# A minibinder for the acidic face of a glycine cleavage H protein

A surface rich in carboxylates is awkward to bind. Its acidic side chains are comfortable in water, and a binder that covers them must replace that water with well-placed charges or hydrogen bonds while also fitting the nonpolar groups between them. This was the problem posed by the glycine cleavage system H protein from an unclassified Candidatus Heimdallarchaeota, whose sequence here may represent a single domain.

Target sequence: MDFIKIDNYEIATDRSYLTSHEWVKELPDGTWMMGISDYAQKMLREISYVQFEDVNEDFDAKDVIVVVEALKATGDIYAPFDCTLIEVNEVLEDSPELVTDSPYEKGYLIKIKPRSDDRSSLLSPQKYADLVTDELAEF

Starting minibinder, 88 residues: HEKEKGKGGNSPEERKKRAIRFYKVMYNVLRLKLKRAKRRKMTREEVEALIKKLIKRFKRFRKRMGVPDDVPIEEIVRDFFSDYLESR

Predicted starting complex, target first:
Amino acid sequence: MDFIKIDNYEIATDRSYLTSHEWVKELPDGTWMMGISDYAQKMLREISYVQFEDVNEDFDAKDVIVVVEALKATGDIYAPFDCTLIEVNEVLEDSPELVTDSPYEKGYLIKIKPRSDDRSSLLSPQKYADLVTDELAEF
Amino acid sequence: HEKEKGKGGNSPEERKKRAIRFYKVMYNVLRLKLKRAKRRKMTREEVEALIKKLIKRFKRFRKRMGVPDDVPIEEIVRDFFSDYLESR
Repeated sequence: MDFIKIDNYEIATDRSYLTSHEWVKELPDGTWMMGISDYAQKMLREISYVQFEDVNEDFDAKDVIVVVEALKATGDIYAPFDCTLIEVNEVLEDSPELVTDSPYEKGYLIKIKPRSDDRSSLLSPQKYADLVTDELAEF
Repeated sequence: HEKEKGKGGNSPEERKKRAIRFYKVMYNVLRLKLKRAKRRKMTREEVEALIKKLIKRFKRFRKRMGVPDDVPIEEIVRDFFSDYLESR
């Protein structure tokens, strides 16, 4: 897996991002995997609980679809576009540290099925890297 | 920091910190689930199923956080939804 590196943060290049630091990756079967970036999990720190919604529920763009409870904050995870929740990563109930240890692989949060063609919220890996760079400059 | 330095994983202070985090997380989850139940106008039967699911998940979470089994999880969860159920 190839990465863009900004300081000690890695940005996987095989997926798209949101300005709120989620990543989404389209799968061959037309469903999409979703998680949070390495930058996001490092900003939250010790993740202790992942709150999922029910499978087969519909969500509109910008609805909260997952909540990550962490030491520094509660991380609201927003639906990237109108979608249906297809799968939750159930291993995170007992092993939420996988979000920290493997944010792009084993620590994925959910799988969703789009209900619309709107992809206007999605950033390329490079545009997301630019956003992370800008945020780090504010520190 | 390093667990060896603080013995912090099992100290009274660390256990207290984990308990505080457990309560904080539990109430935030409850707040969000109640908000969603109201928005979706969940029936009494649907709320009861949700309550049972939450109690089960919070008991597993309590164990994972190392919080003693003296937290009245079922009472807390049922009380949290009681006003909504009375208004149904």

Nothing was measured experimentally: all structures and binding effects were computational predictions. Each candidate was made from, and compared with, the best design so far, called the incumbent. Edited residues always belonged to the binder, which faced the target with two helices.

## The central strand and its neighbours

Had Arg64 to Leu been adopted, the target was predicted to be held far more weakly, so the starting design stayed. Arg64, on helix 2, had hydrogen-bonded to the backbone of the target's Ser48 and Glu93 while lying against Asp94 and Pro96. With leucine, the binder could not be placed reliably. A leucine side chain cannot donate hydrogen bonds, which was a likely cause of the loss.

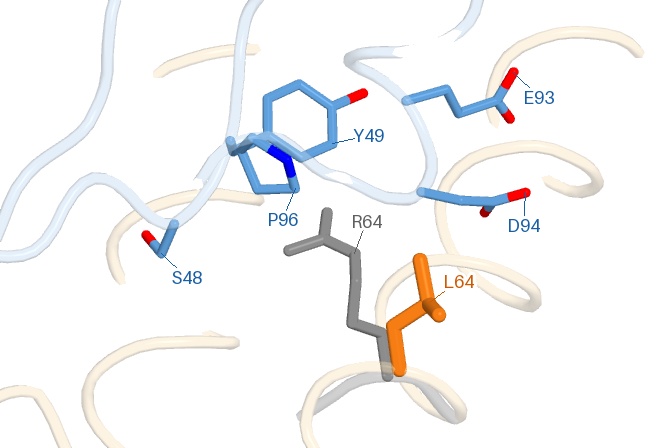
Arg64 to Leu, overlaid on the earlier pose near the target's Ser48, Glu93, Asp94 and Pro96, with the old side chain gray, the new one orange and target residues blue. Throughout, dashed lines are the polar contacts of just the one model drawn; the text goes by what most predictions agree on, which may be fewer bonds.

On the next prediction, Lys33 to Met with Phe58 to Trp would have made binding far weaker, and the pair was dropped. Lys33, on helix 1, had rested on the target's Gln51 and hydrogen-bonded to the Phe52 backbone, while Phe58, on helix 2, had touched the target's Tyr49. Again no dependable pose emerged. Losing the amine or adding the larger ring could each have been responsible.

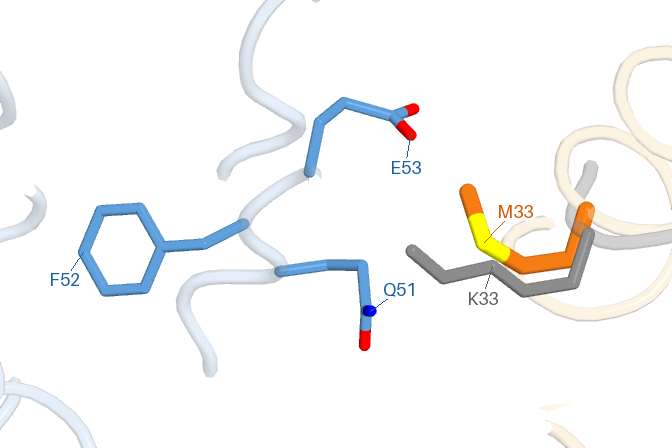
Lys33 to Met beside the target's Gln51, Phe52 and Glu53.

## The acidic patches

The predicted effect of Leu32 to His with Met42 to Tyr was a large improvement in target engagement, and this candidate became the incumbent. Leu32, on helix 1, had only grazed the target's Gln51 and Val67, whereas histidine settled against Gln51 and hydrogen-bonded to Glu53. In the loop between the helices, Met42 had lacked a lasting partner, but tyrosine hydrogen-bonded to the target's Glu57. Both edits offered a donor to a carboxylate, which plausibly explained the gain, though their shares could not be separated.

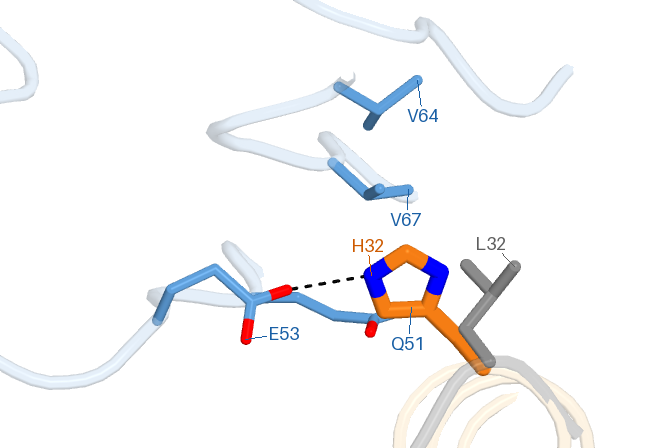
Leu32 to His among the target's Gln51, Glu53, Val64 and Val67.

The variant combining Tyr42 to Ala and Arg60 to Trp was expected to bind far less tightly than the incumbent and was set aside. Tyr42 had bonded to the target's Glu57, and Arg60, on helix 2, had formed salt bridges with the target's Glu93 and Asp94. No trustworthy arrangement was found without them. Weakening two separate acidic attachments at once may have been too much.

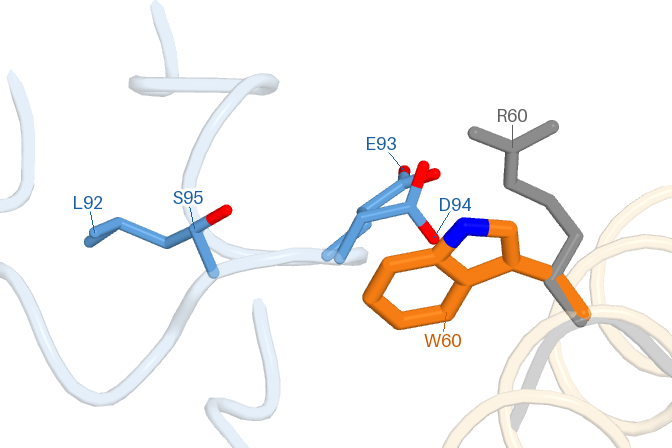
Arg60 to Trp, overlaid on the earlier pose near the target's Leu92, Glu93, Asp94 and Ser95.

Versus the incumbent, Lys56 to Arg bound better in the prediction and was carried forward. The lysine, on helix 2, had no consistent partner. Arginine formed a salt bridge with the target's Glu93, and the binder's Phe58 gained contact with the target's Tyr49. The longer reach and broader charged group of arginine may have helped.

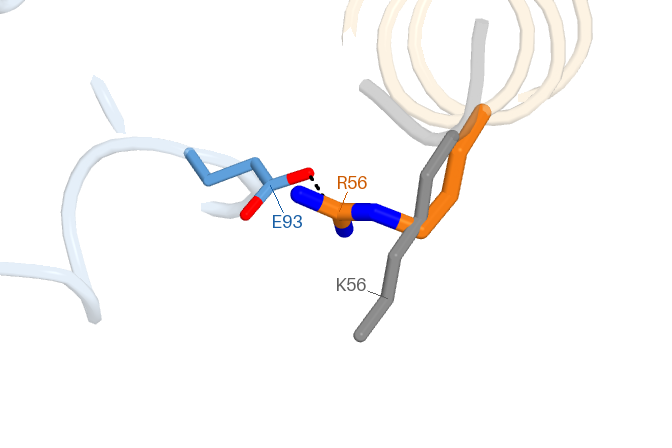
Lys56 to Arg beside the target's Glu93.

Carrying Arg21 to His and Leu50 to Lys, the binder was predicted to be stronger again, and both edits were kept. On helix 1, Arg21's salt bridge with the target's Glu46 gave way to a histidine hydrogen bond to Ser48 and packing on Leu71. On helix 2, the previously unengaged position 50 now formed salt bridges with the target's Asp54 and Glu57. The binder's His32, Arg36 and Tyr42 also gained contacts, while Phe58 slipped off the target's Tyr49. A positive charge beside those acids was an attractive explanation, but neither edit was tried alone.

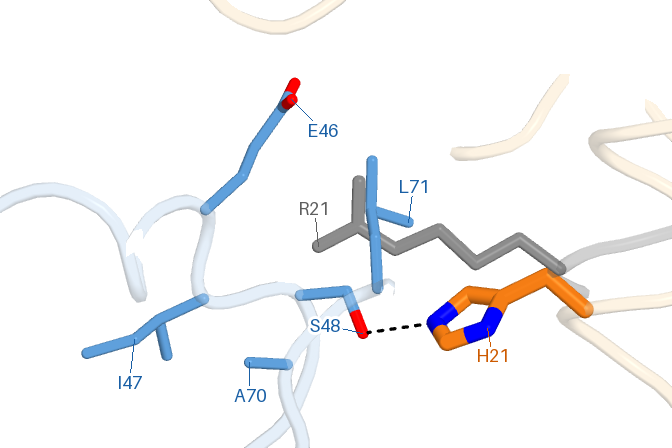
Arg21 to His near the target's Glu46, Ser48, Ala70 and Leu71.

## The N-terminal loop and the helix flanks

Had Glu2 to Leu and Lys24 to Arg been adopted, the target was predicted to be held about equally tightly, so the incumbent stood. Position 2, in the N-terminal loop, found no regular partner either way. On helix 1, Lys24 had brushed the target's Ala70 and Leu71, and arginine brushed only Leu71. Neither target side chain offered it a countercharge.

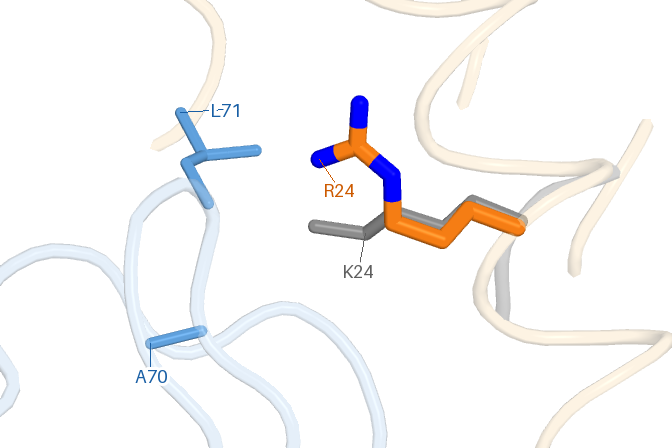
Lys24 to Arg near the target's Ala70 and Leu71.

On the following prediction, Lys38 to Ile with Arg57 to Gln would have made binding weaker, and neither was kept. Position 38, on helix 1, stayed clear of the target. Arg57, on helix 2, had lain against the target's Tyr49 and Glu93 and hydrogen-bonded to the Val50 backbone, but the shorter, neutral glutamine only skimmed this area. That pointed toward position 57 without isolating it.

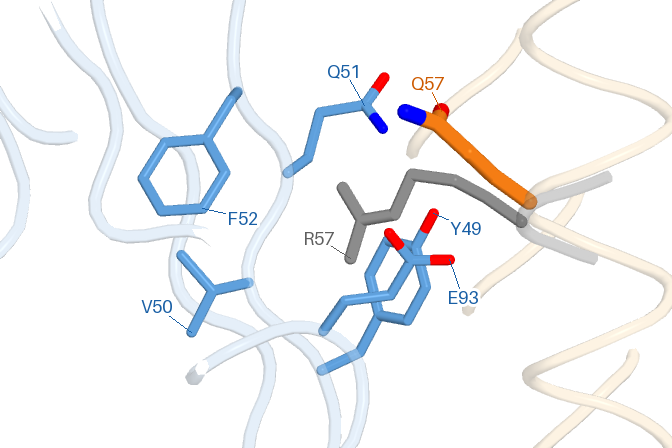
Arg57 to Gln near the target's Tyr49, Val50, Gln51 and Glu93.

The computed effect of His1 to Ser with Lys3 to Ser on target engagement was negligible, and the incumbent remained. Neither loop position had a persistent target contact before or after, so there was apparently little to lose or gain.

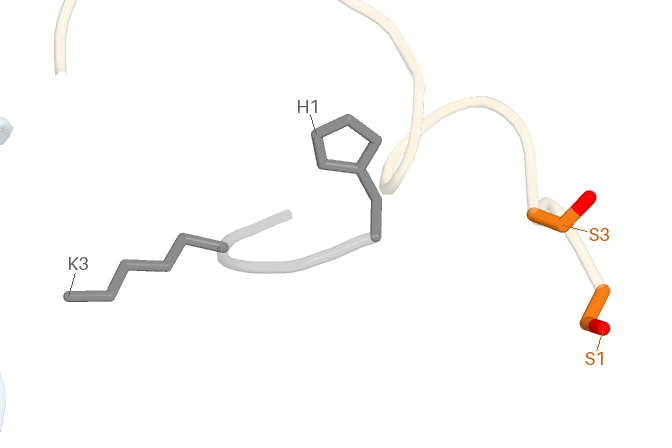
His1 to Ser and Lys3 to Ser, with the old binder overlaid on the new pose and no target residue close enough to draw.

The Lys5 to Leu variant was expected to bind about as well as the incumbent and was not taken up. Leucine reached the target's Leu71, where lysine had made no stable contact. The pairing was chemically sensible, but ordering a flexible loop may have cost as much as it returned.

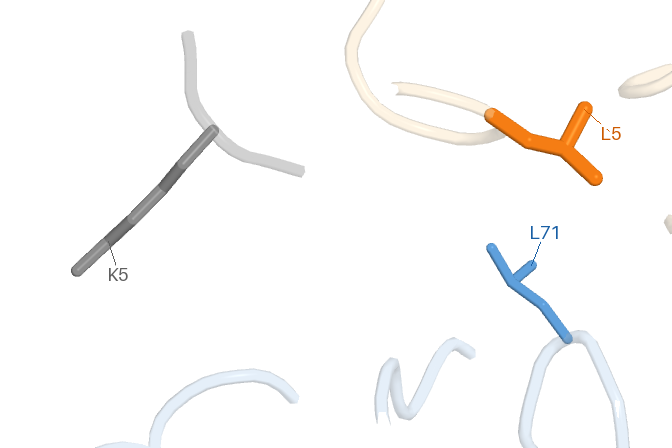
Lys5 to Leu beside the target's Leu71, with the old binder overlaid on the new pose.

## The Tyr49 strand and the surrounding acids

Versus the incumbent, Val29 to Arg with Phe61 to Tyr bound far worse in the prediction and was discarded. Val29, on helix 1, had packed against the target's Tyr49 and Gln51. Arginine kept Gln51 and gained a salt bridge to Glu53 but left Tyr49. On helix 2, Tyr61 stayed on the target's Tyr49 and hydrogen-bonded to Ser48, which phenylalanine had simply rested against. The binder's Arg57 also lost its hold on the target's Tyr49 and Val50. The new polar bonds seemed poor compensation for a disturbed fit around Tyr49.

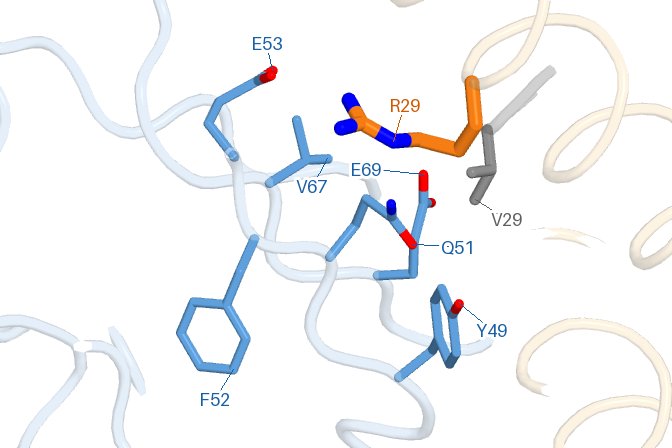
Val29 to Arg among the target's Tyr49, Gln51, Glu53 and Glu69.

Carrying Lys50 to Ile and Arg57 to Gln, the binder was predicted to be weaker than the incumbent, which was retained. Isoleucine gave up the salt bridges to the target's Asp54 and Glu57. Glutamine this time hydrogen-bonded to the target's Tyr49 and Glu93, but lacked arginine's bond to the Val50 backbone. The binder's His32, Lys33 and Arg36 lost contacts too, while Tyr42 and Arg60 gained some. Removing positive charge from so acidic a face was a plausible cause.

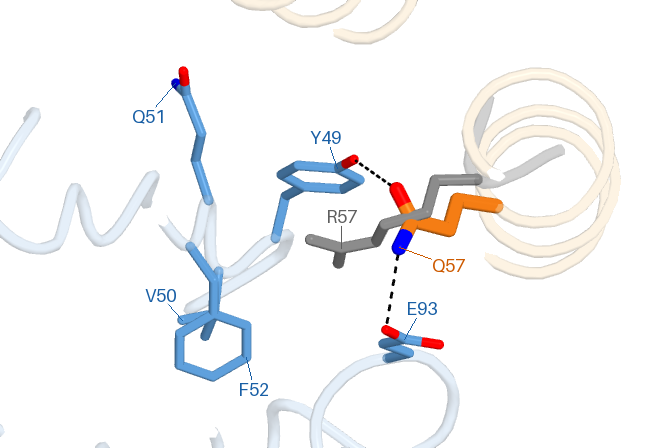
Arg57 to Gln beside the target's Tyr49, Val50, Phe52 and Glu93.

Had Arg56 to Met and Arg64 to Phe been adopted, the target was predicted to be held more weakly, so both were dropped. In the incumbent, Arg56 no longer kept a steady contact, and methionine made none. Phe64 lay against the target's Ser48 and Pro96 but could not reproduce arginine's backbone hydrogen bonds. The binder's Arg57 also lost its bond to the target's Val50. As with leucine, nonpolar bulk appeared an inadequate substitute at position 64.

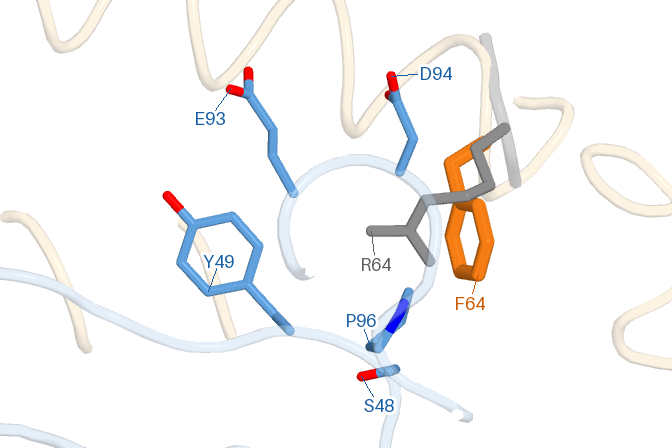
Arg64 to Phe near the target's Ser48, Glu93, Asp94 and Pro96.

By prediction, Arg39 to Lys would have made binding essentially no different, and the incumbent was unchanged. On helix 1, lysine formed a salt bridge with the target's Asp63, where arginine had been unpaired. A peripheral ion pair competes with water, which may be why it added nothing evident.

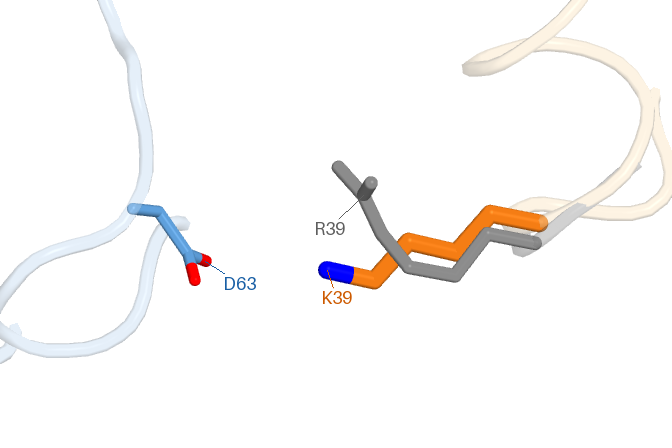
Arg39 to Lys beside the target's Asp63.

The modelled effect of Asn28 to Thr with Lys50 to Arg was a large drop in target engagement, and the pair was rejected. Asn28, on helix 1, had hydrogen-bonded to the target's Glu69, which threonine hardly reached. Arg50 preserved the salt bridges to the target's Asp54 and Glu57, although the binder's His32 and Tyr42 lost some packing and Lys33 gained some. The missing Glu69 bond was the clearer suspect, but the bulkier arginine could have contributed.

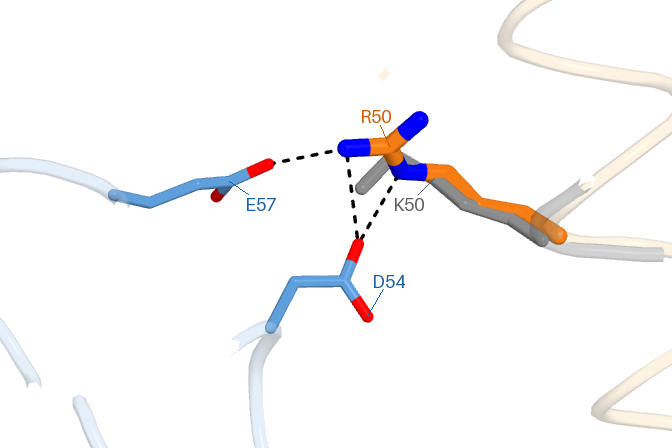
Lys50 to Arg beside the target's Asp54 and Glu57.

## Helix 2 opposite Glu93

The variant with Arg57 to Thr and Phe58 to Leu was expected to bind about as well as the incumbent and did not replace it. Threonine lost the bond to the target's Val50 backbone and only brushed Tyr49 and Glu93. Position 58 remained marginal against the target's Tyr49, while the binder's Arg60 gained packing on the target's Glu93. Arg57 was therefore not indispensable, and the contacts did not explain why this pair fared better than those containing glutamine.

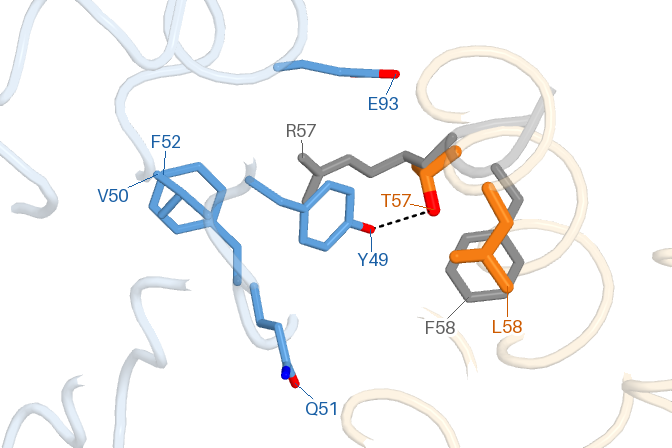
Arg57 to Thr and Phe58 to Leu near the target's Tyr49, Val50, Gln51 and Glu93.

Versus the incumbent, Lys5 to Glu with Arg60 to His bound about equally well in the prediction and was not kept. Position 5 stayed unengaged. His60 replaced the salt bridges with packing on the target's Glu93 and a hydrogen bond to Asp94, while the binder's Arg57 came off that glutamate. A compact polar ring seemed sufficient here, even without arginine's charge.

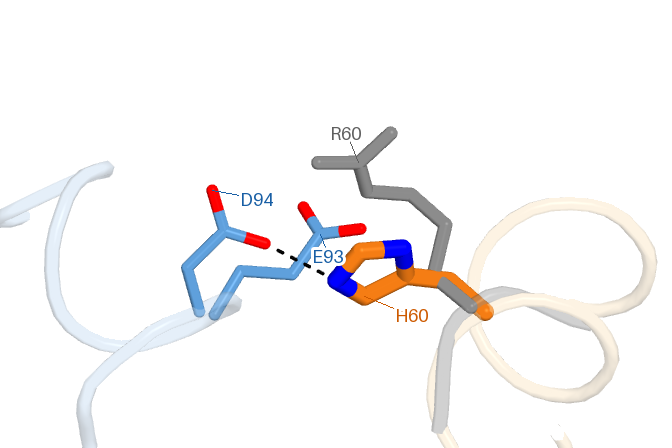
Arg60 to His beside the target's Glu93 and Asp94.

Carrying Gly6 to Asn and Arg56 to Tyr, the binder was predicted to be much like the incumbent, which stayed. Neither the loop position nor position 56 held the target steadily before or after, and the binder's Arg60 lost its salt bridge to the target's Glu93. The earlier benefit of Arg56 apparently did not reflect a lasting need for arginine.

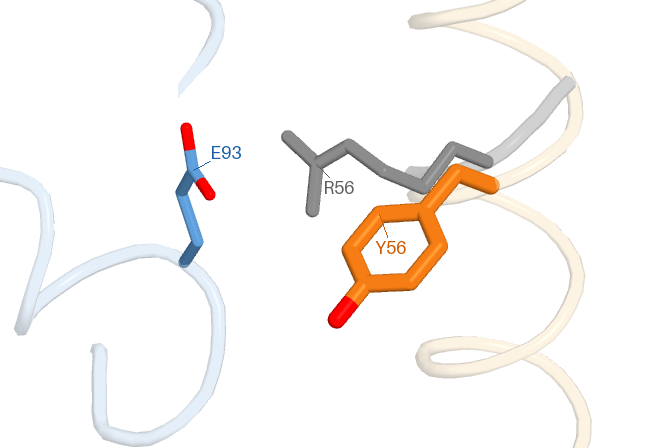
Arg56 to Tyr near the target's Glu93.

Had Lys50 to Tyr and Arg64 to Ile been adopted, the target was predicted to be held far more weakly, so the incumbent was kept. Tyr50 offered a hydrogen bond to the target's Asp54 in place of the salt bridges to Asp54 and Glu57. Ile64 still touched the target's Asp94 and Pro96 but made no backbone bonds. The binder's Arg36 and Arg40 also released the target's Asp58 backbone, despite small gains elsewhere. Attachments at both ends of the interface had probably loosened.

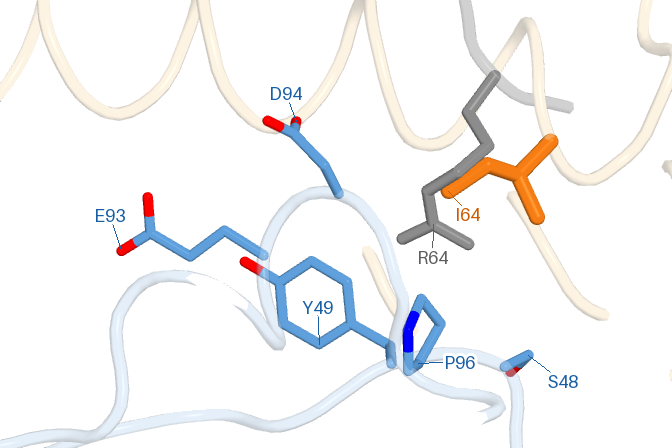
Arg64 to Ile near the target's Ser48, Glu93, Asp94 and Pro96.

## The assembled interface

The best design carried Arg21 to His, Leu32 to His, Met42 to Tyr, Leu50 to Lys and Lys56 to Arg. It was predicted to bind far better than the starting design, and its interface was modelled with confidence.

Final sequence: HEKEKGKGGNSPEERKKRAIHFYKVMYNVLRHKLKRAKRRKYTREEVEAKIKKLIRRFKRFRKRMGVPDDVPIEEIVRDFFSDYLESR

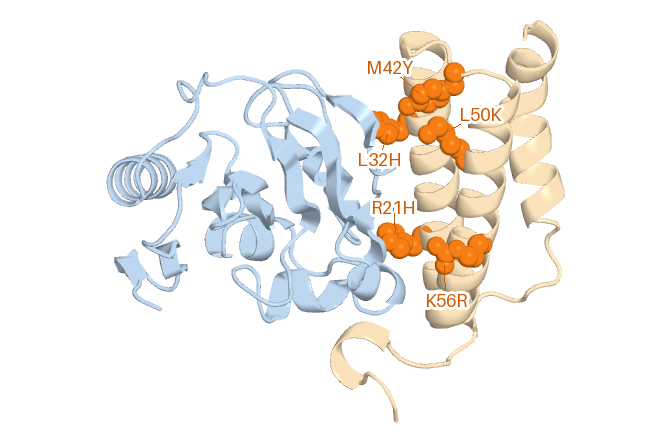
The whole final complex, with the target pale blue, the binder pale orange and side chains that differ from the start shown as orange spheres.

## What this target wants

The predictions favored a nonpolar centre surrounded by hydrogen-bond donors and positive charges. The binder's Val25, Val29 and Phe61 covered the target's Tyr49, with Asn28 bonding to the target's Glu69 and His21 to its Ser48. At one end, Arg64 bonded to the backbone of the target's Ser48 and Glu93, and every candidate that made it nonpolar fared worse. At the other, the binder's His32, Lys33, Arg36, Arg40, Tyr42, Lys50 and Lys53 engaged the target's acidic stretch from Glu53 to Asp58. Lysine was the best-supported choice at position 50, although it was only tested alongside other edits.

Binder positions 56, 57 and 60 accepted certain polar alternatives, and the N-terminal loop made little difference. The predictions argued against stripping donors from the backbone contacts or the acidic stretch, and against trading central packing for extra polar bonds. Added contacts at the fringe brought no predicted gain in affinity by themselves.